# Nanobody substitutions against a DUF6894 domain-containing protein

The target is a DUF6894 domain-containing protein from Phyllobacterium sp. 628.

Target sequence: MPKFRFVFHEETEREEVTDIELRDHEEALAEARRAALETIIDEVLEGNDPTRWVVRVYNDTEQLIGTIFFVDLLSSAPNPPGL

Starting nanobody, numbered sequentially along the chain: QVQLQESGGGLVQAGGSLRLSCAASGTLVSINTIGWYRQAPGKERELVAGIFRRRFAFYADSVKSRFTISRDNAKNTVYLQMNSLKPEDTAVYYCAAISGGGRYWDYWGQGTQVTVSS

Backbone model:
């Protein structure tokens, strides 16, 4: 199975998760979105604001597959009508 | 630096369950990911499961739905619950970790044997 690397960019810091086995690029981006959403939950519960964070997804030849912007996930959260 | 100590391995019949533990100790090095690799005789070491931070768990396809990884941050311990075990799960299981800010699995335990008999 192909392997992927997720790189979380936290303004001045970065965290990486490597050796993630996923079927293809589409699944890798879906998993990165899930990882980002779960990271948002953890950070908000800690009282932090991860709005400016991103996750970059790389394949096993170090090609960038895509980028998940946390701001896009947060701006899609349900809000009261009229915002 | 970080020391990883596995426990919970042993002999079990096919269809049975085991729970592996990995206790992390050592100097003040943050750990972003803890996981499990396994190596069967004559095979390459393979990732089984990992957990990033508190709740992002990921699995090798061969163990999805049968294995569950969890983390107890208060005890600095990670668990691998292995259910519906098969003879092909027989291997030495290694706890491994990626430091905060790191890229590679740089920390490893000594391994614990899991043997699944048919």
């Amino acid at each position: 199975m192909p392997k992927f690397r997720f790189v979380f960019h936290e303004e001045t810091e970065r965290e990486e998760v490597t050796d993630i086995e996923l079927r293809d690029h589409e699944e890798a981006l879906a998993e990165a979105r899930r990882a980002a959403l779960e990271t948002i939950i953890d950070e908000v519960l800690e009282g932090n604001d991860p709005t400016r964070w991103v996750v970059r997804v790389y394949n096993d030849t170090e090609q960038l597959i895509g980028t998940i912007f946390f701001v896009d996930l947060l701006s899609s959260a349900p809000n009261p009508p009229g915002l | 630096q970080v020391q990883l100590q596995e426990s919970g391995g042993g002999l079990v019949q096919a269809g049975g369950s085991l729970r592996l533990s990995c206790a992390a100790s050592g100097t003040l090095v943050s750990i972003n990911t803890i996981g499990w690799y396994r190596q069967a005789p004559g095979k390459e070491r393979e990732l089984v499961a990992g957990i990033f931070r508190r709740r992002f768990a990921f699995y090798a396809d061969s163990v999805k739905s049968r294995f569950t990884i969890s983390r107890d941050n208060a005890k600095n311990t990670v668990y691998l619950q292995m259910n519906s075990l098969k003879p092909e799960d027989t291997a030495v299981y290694y706890c491994a970790a990626i430091s905060g800010g790191g890229r590679y699995w740089d920390y490893w335990g000594q391994g614990t044997q899991v043997t699944v008999s048919s």

Every gain, loss or lack of change described here, like every structure, is computed rather than measured.

## CDR1 and CDR3 along the target's acidic strand

The first variant is T33P/S99G/G101Y. Binder T33 grazes target E16 and V17, S99 grazes target E15, and G101 makes a backbone hydrogen bond to E15. The variant underperforms badly in silico. It has no reliable pose, so any cause is conjecture: proline and tyrosine may distort loops lying close to the strand.

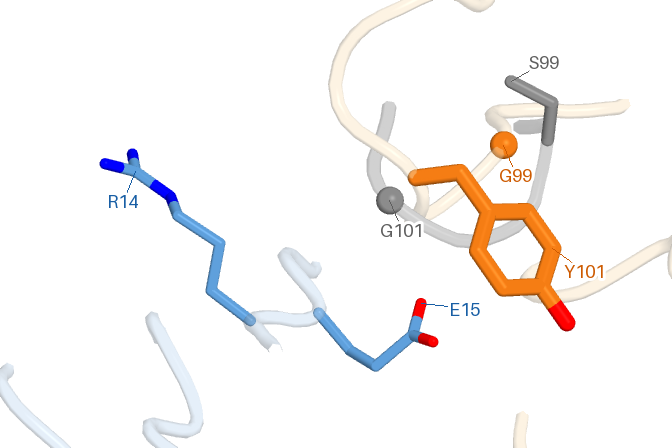
G101Y and S99G laid onto the earlier pose near target R14 and E15, with old side chains gray, new ones orange and target residues blue. In every panel, a dashed line is a polar contact in that particular model; a bond that most other predictions lack is treated as absent in the text.

In N32S/I98K/G102S, the outgoing N32 hydrogen-bonds to target E15, I98 brushes target E16 and T18, and G102 brushes E16. This variant is predicted to bind better and becomes the incumbent, the design on which subsequent substitutions are made. K98 gains a hydrogen bond to target T18, while S32 only skims E15. The lysine plausibly suits this polar, acidic surface, although its effect is not isolated.

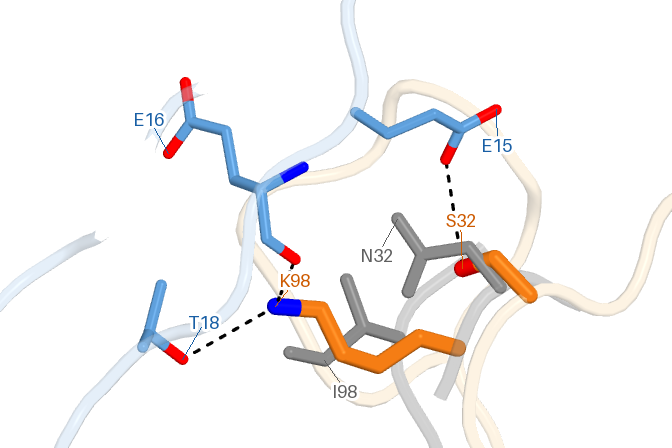
I98K and N32S with target E15, E16 and T18.

## CDR2 between the target's helix and sheet, with neighboring loops

R55I/F56Y/A57Y alters three consecutive positions. R55 forms a salt bridge with target D42, F56 rests against target F6, R34 and A35, and A57 makes a backbone hydrogen bond to R34. The combination is computed to be strongly unfavorable. Y57 keeps the backbone bond, but I55 cannot form the salt bridge, and Y56 leaves target F6 and hydrogen-bonds to E31. The added hydroxyl may draw the ring away from nonpolar packing.

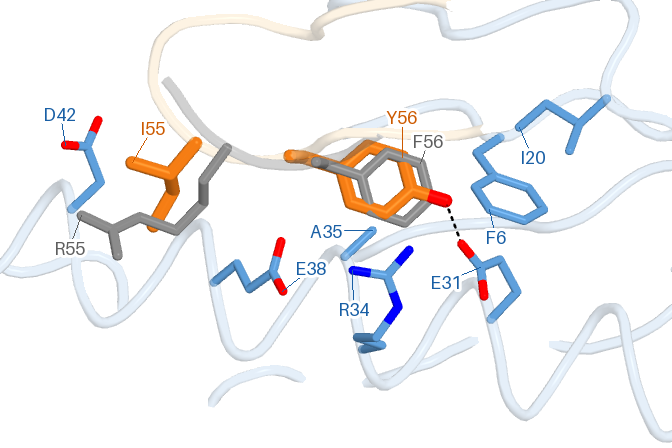
F56Y and R55I with target F6, I20, E31, R34, A35, E38 and D42.

S32T/F56N/R103K replaces the same phenylalanine, along with S32 beside target E15 and R103, which pairs with target E16 and E62. Predicted binding is much worse. T32 hydrogen-bonds to E15 and N56 to target R34, A35 and T39, yet the contact with target F6 disappears and K103 retains neither salt bridge. New hydrogen bonds apparently do not repay the lost aromatic packing and charge pairing.

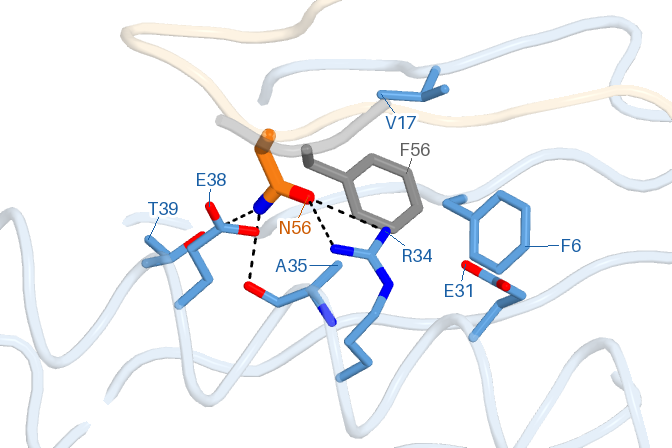
F56N among target F6, V17, E31, R34, A35, E38 and T39.

Next comes R54N/G101N/R103D. R54 lies against target D42, G101 bonds to target E15, and R103 reaches its two glutamates. The variant underperforms by a wide margin in silico and cannot be placed with confidence. Removing two arginines and adding an aspartate probably works against so acidic a surface.

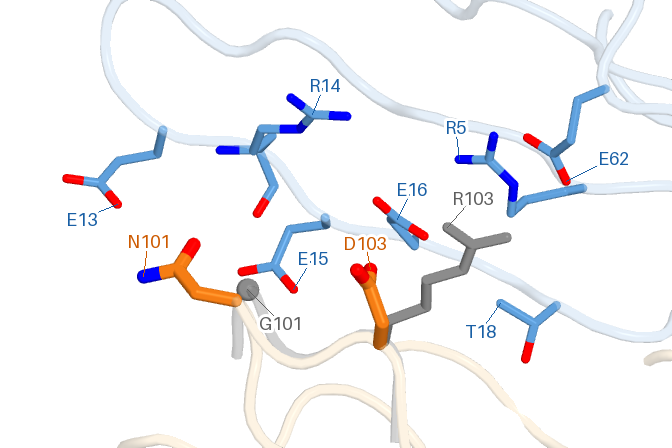
R103D and G101N superimposed on the earlier pose, near target R5, E13, R14, E15, E16, T18 and E62.

In F52L/A57T/Y59E, the original F52 covers target F8, E15 and V17, A57 bonds to target R34, and Y59 just reaches target E21. The set is computed to be unfavorable. L52 and T57 keep the same partners, while E59 has no lasting contact. Nearby, binder F56 loses target F6 and binder F58 loses target I20, which suggests looser packing around the substitutions.

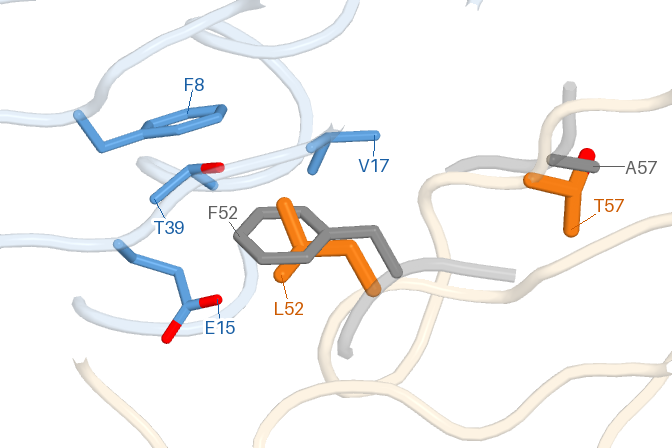
F52L and A57T with target F8, E15, V17 and T39.

R55G/Y104D/W105F changes CDR2 and CDR3 together. R55 contacts target E38 and D42, Y104 has no stable partner, and W105 grazes target T18. The variant greatly outperforms the incumbent in silico, and all three substitutions are carried forward. The pose shifts: G55 skims target T39, F105 meets target V17, and D104 stays out of contact. Binder T33 now hydrogen-bonds to target E15, and binder F56 sits in a hydrophobic pocket. Glycine may give CDR2 room to settle more closely, but no substitution can be credited alone.

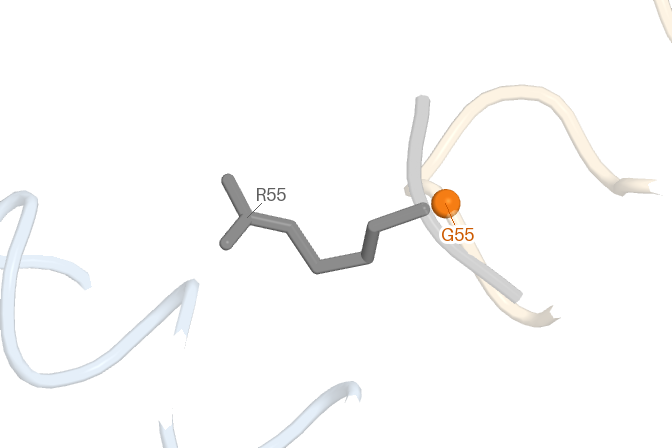
R55G, with the old binder laid onto the new pose and no target residue near enough to draw.

## The aromatic contacts and their surroundings

F52T/F56Y/F58Y replaces three phenylalanines. F52 lies on target F8 and E15 through V17; F56 fills the pocket formed by target F6, F8, A35, A36, V55 and F70; F58 meets target F6, V17 and I20. The result is predicted to bind far worse. In a shifted pose, T52 keeps only E15, Y58 keeps only V17, and Y56 again bonds to target E31, giving up V55 and F70. Smaller or more polar side chains seem poorly suited to this nonpolar patch.

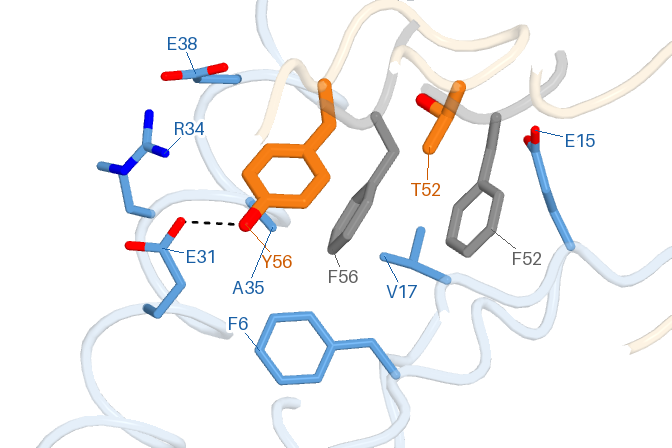
F56Y and F52T with target F6, E15, V17, E31, R34, A35 and E38.

Y59M/K98L/R103T acts on the polar contacts around that patch. Y59 makes a backbone hydrogen bond to target E31 and leans on R34, K98 bonds to the backbone of target E16, and R103 pairs with E16's carboxylate. These substitutions are computed to be highly unfavorable, and no dependable pose emerges. Losing two positive charges beside the acidic strand is one likely cost.

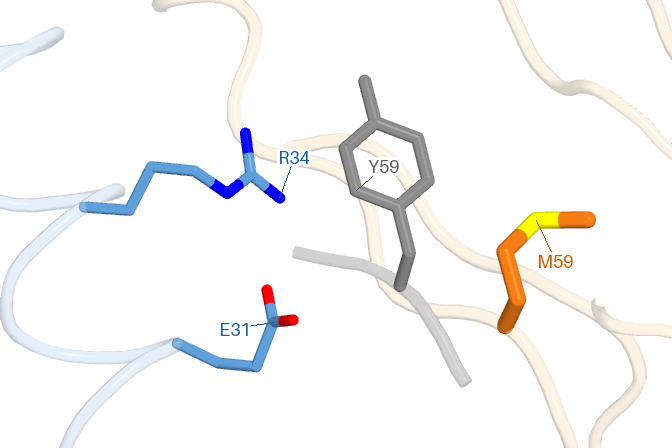
Y59M beside target E31 and R34.

L28T/I34M/F56M combines two CDR1 positions that lack steady target contact with the pocket residue F56. It outperforms the incumbent in silico and takes its place. M56 touches target F8, A35, T39, V55 and F70, and binder F58 gains target A35. Flexible, nonpolar methionine may fit the pocket more comfortably than a rigid ring. T28 and M34 remain off the interface, although indirect effects are possible.

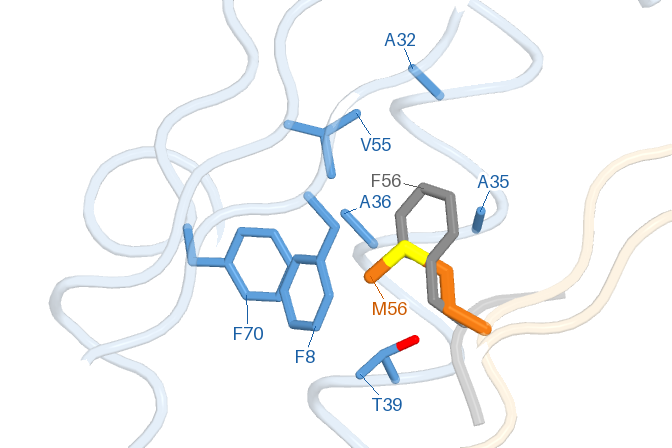
F56M among target F8, A32, A35, A36, T39, V55 and F70.

In S32K/F52W/F58A, S32 starts against target E15, F52 against target F8 and the acidic strand, and F58 against target F6, V17, I20 and A35. Binding is predicted to be much worse, with no trustworthy placement. Lysine and tryptophan could crowd the strand, while alanine would leave a gap where the F58 ring sits.

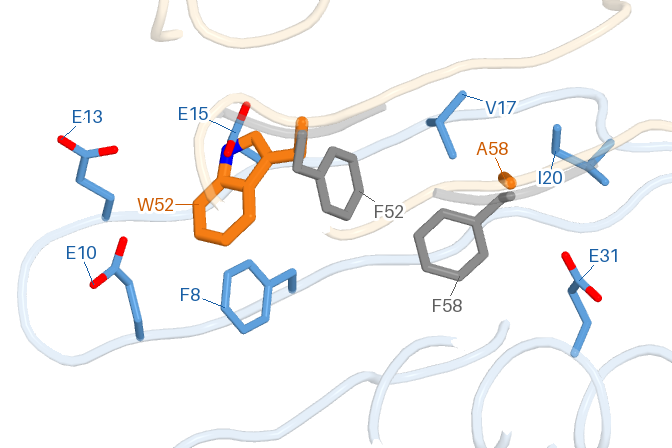
F52W and F58A overlaid on the earlier pose, with target F8, E10, E13, E15, V17, I20 and E31.

## CDR1 and CDR2 around target F8 and the nearby glutamates

T33R/F52H/R54H replaces F52 on the strand, T33, which hydrogen-bonds to target E15, and R54. That arginine now lies against target F8 and W53 and forms salt bridges with target E10 and E43. In silico, the variant underperforms severely, and its pose is uncertain. Histidine, shorter and mostly neutral, probably cannot bridge the glutamates, and an arginine at position 33 does not appear to compensate.

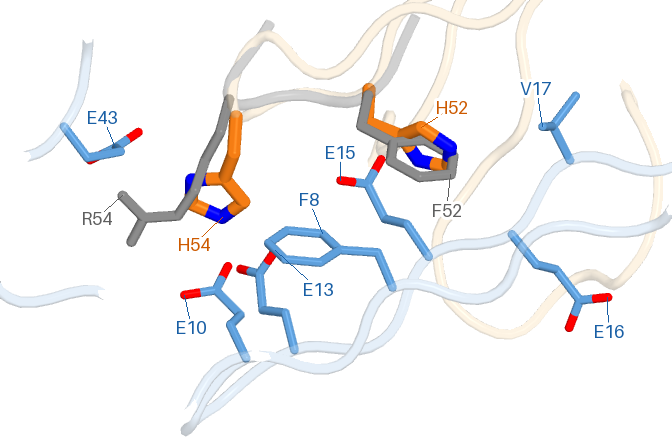
R54H and F52H laid onto the earlier pose, with target F8, E10, E13, E15, E16, V17 and E43.

F52R/F58Y/Y59M alters the two rings sharing target V17, plus the tyrosine beside target E31 and R34. It is computed to be very unfavorable. The nanobody adopts a different pose, in which R52 pairs with target D42 and E46, and neither Y58 nor M59 holds a contact. Even on an acidic target, positive charge seems a poor replacement for central hydrophobic packing.

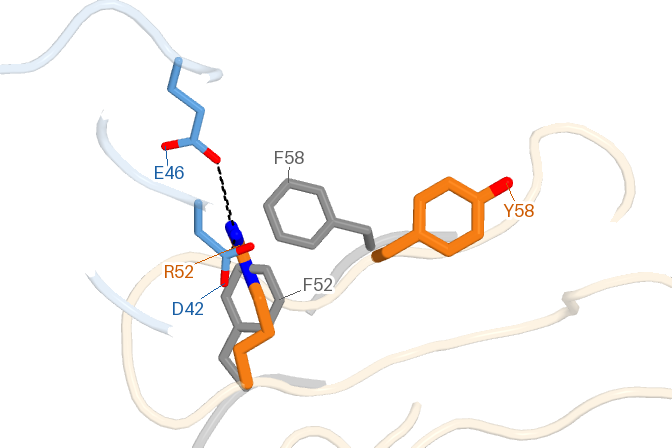
F52R and F58Y with target D42 and E46, the old binder laid onto the new pose.

With T33Y/R53N/R54L, the contacts involved are T33's bonds to target E15, R53's salt bridge to target E13 and backbone bond to E15, and R54's bridges to target E10 and E43. The variant is predicted to bind far worse and yields no convincing pose. Neutral replacements cannot supply those salt bridges, and tyrosine may be too large at position 33.

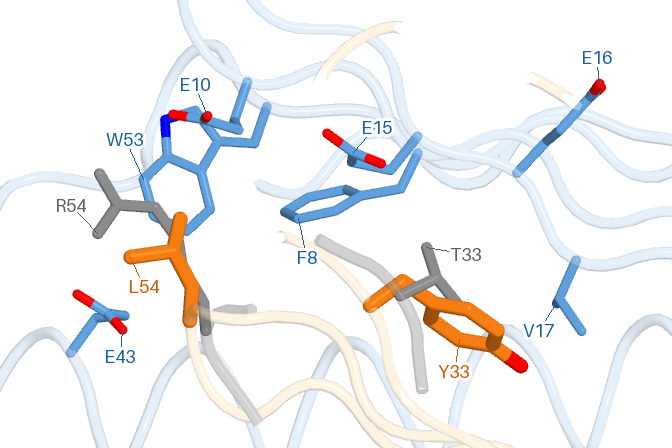
R54L and T33Y with target F8, E10, E15, E16, V17, E43 and W53.

S32A/G50N/R54Y changes S32 on target E15, G50 at the edge of target V17, and R54 between its glutamates. It underperforms heavily in silico. Without a reliable pose, the explanation is tentative: tyrosine lacks the charge of R54, and there may be little space for a side chain at position 50.

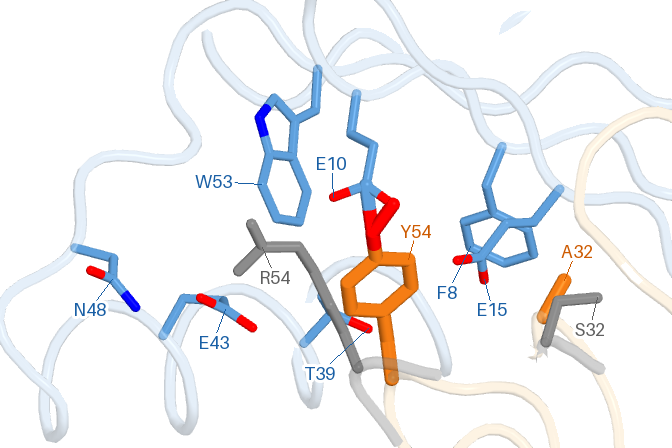
R54Y and S32A with target F8, E10, E15, T39, E43, N48 and W53.

## The pocket and the adjoining strand

V29S/S32N/M56F restores two starting residues. V29 has no persistent target contact, S32 touches target E15, and M56 occupies the pocket. This variant is predicted to bind worse. S29 remains out of contact, N32 still meets E15, and F56 reaches target A36 and W53 but not V55. The contacts do not clearly explain the decline, though it agrees with the earlier gains by variants carrying S32 and M56.

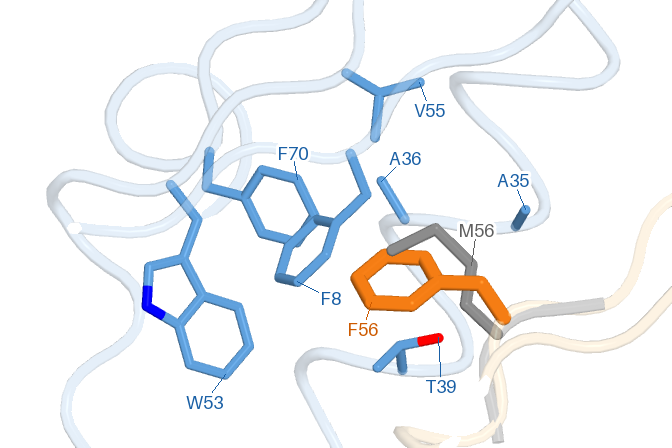
M56F among target F8, A35, A36, T39, W53, V55 and F70.

In F52Y/R53L/Y59F, F52 begins on target F8 and the strand, R53 pairs with target E13, and Y59 rests on target R34. The combination is computed to be strongly unfavorable, leaving the binding geometry unresolved. Likely costs include the missing charge at position 53 and a hydroxyl pushed into the packing at position 52.

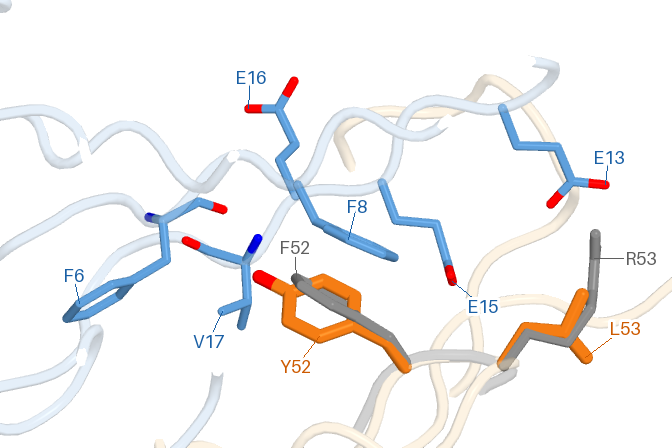
F52Y and R53L superimposed on the earlier pose, with target F6, F8, E13, E15, E16 and V17.

T33H/R53K/M56T replaces the threonine bonded to target E15, the arginine paired with target E13, and the pocket methionine. Predicted binding is far worse, and no pose is well supported. Lysine preserves the charge, so the cause may lie in shape: threonine is short and polar for the pocket, and histidine may not reproduce the bonds to E15.

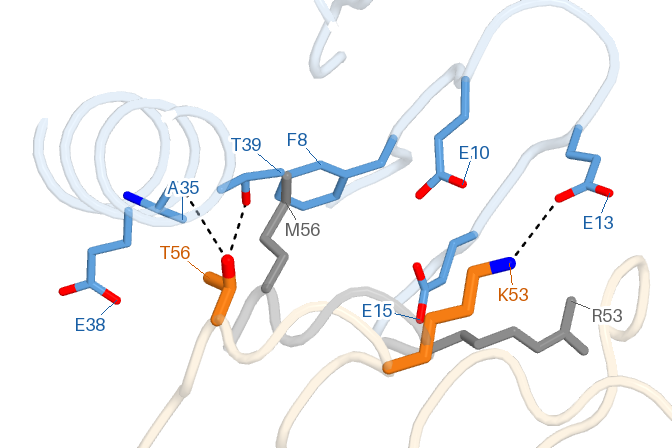
M56T and R53K with target F8, E10, E13, E15, A35, E38 and T39.

## The whole interface

The best design overall combines N32S/I98K/G102S, R55G/Y104D/W105F and L28T/I34M/F56M. It is predicted to bind far better than the starting nanobody, and its interface is modelled with confidence.

Final sequence: QVQLQESGGGLVQAGGSLRLSCAASGTTVSISTMGWYRQAPGKERELVAGIFRRGMAFYADSVKSRFTISRDNAKNTVYLQMNSLKPEDTAVYYCAAKSGGSRDFDYWGQGTQVTVSS

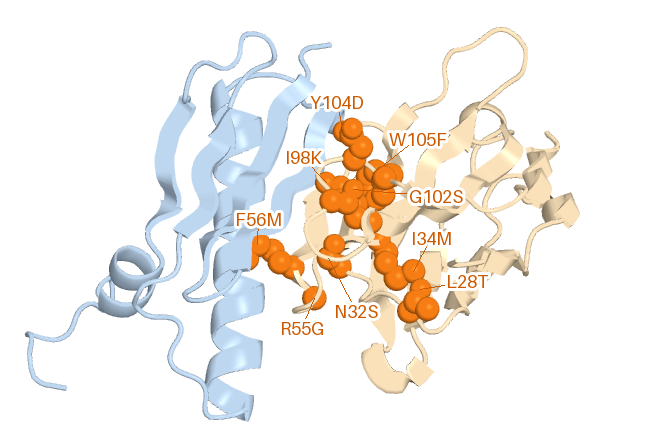
The final complex, with the target pale blue, the binder pale orange and side chains that differ from the start as orange spheres.

The predictions favor a binder whose CDR2 supplies a nonpolar center. Phenylalanines at binder positions 52 and 58 cover target F6, F8, V17 and I20, while methionine at 56 reaches the pocket lined by target A35, V55 and F70. Glycine at 55 accompanies this pose.

Around that center, they favor well-placed positive charges and hydrogen bonds: binder R53 toward target E13, binder R54 toward target E10 and E43, small polar residues at 32 and 33 against target E15, and binder K98 at the backbone of target E16. Binder A57 and Y59 add backbone hydrogen bonds to the target helix.

The predictions argue against polar side chains at binder positions 52, 56 and 58, bulky ones at 33, and replacing the arginines at 53, 54 or 103. Because the substitutions come in groups, each of these preferences is an inference from the pattern across variants.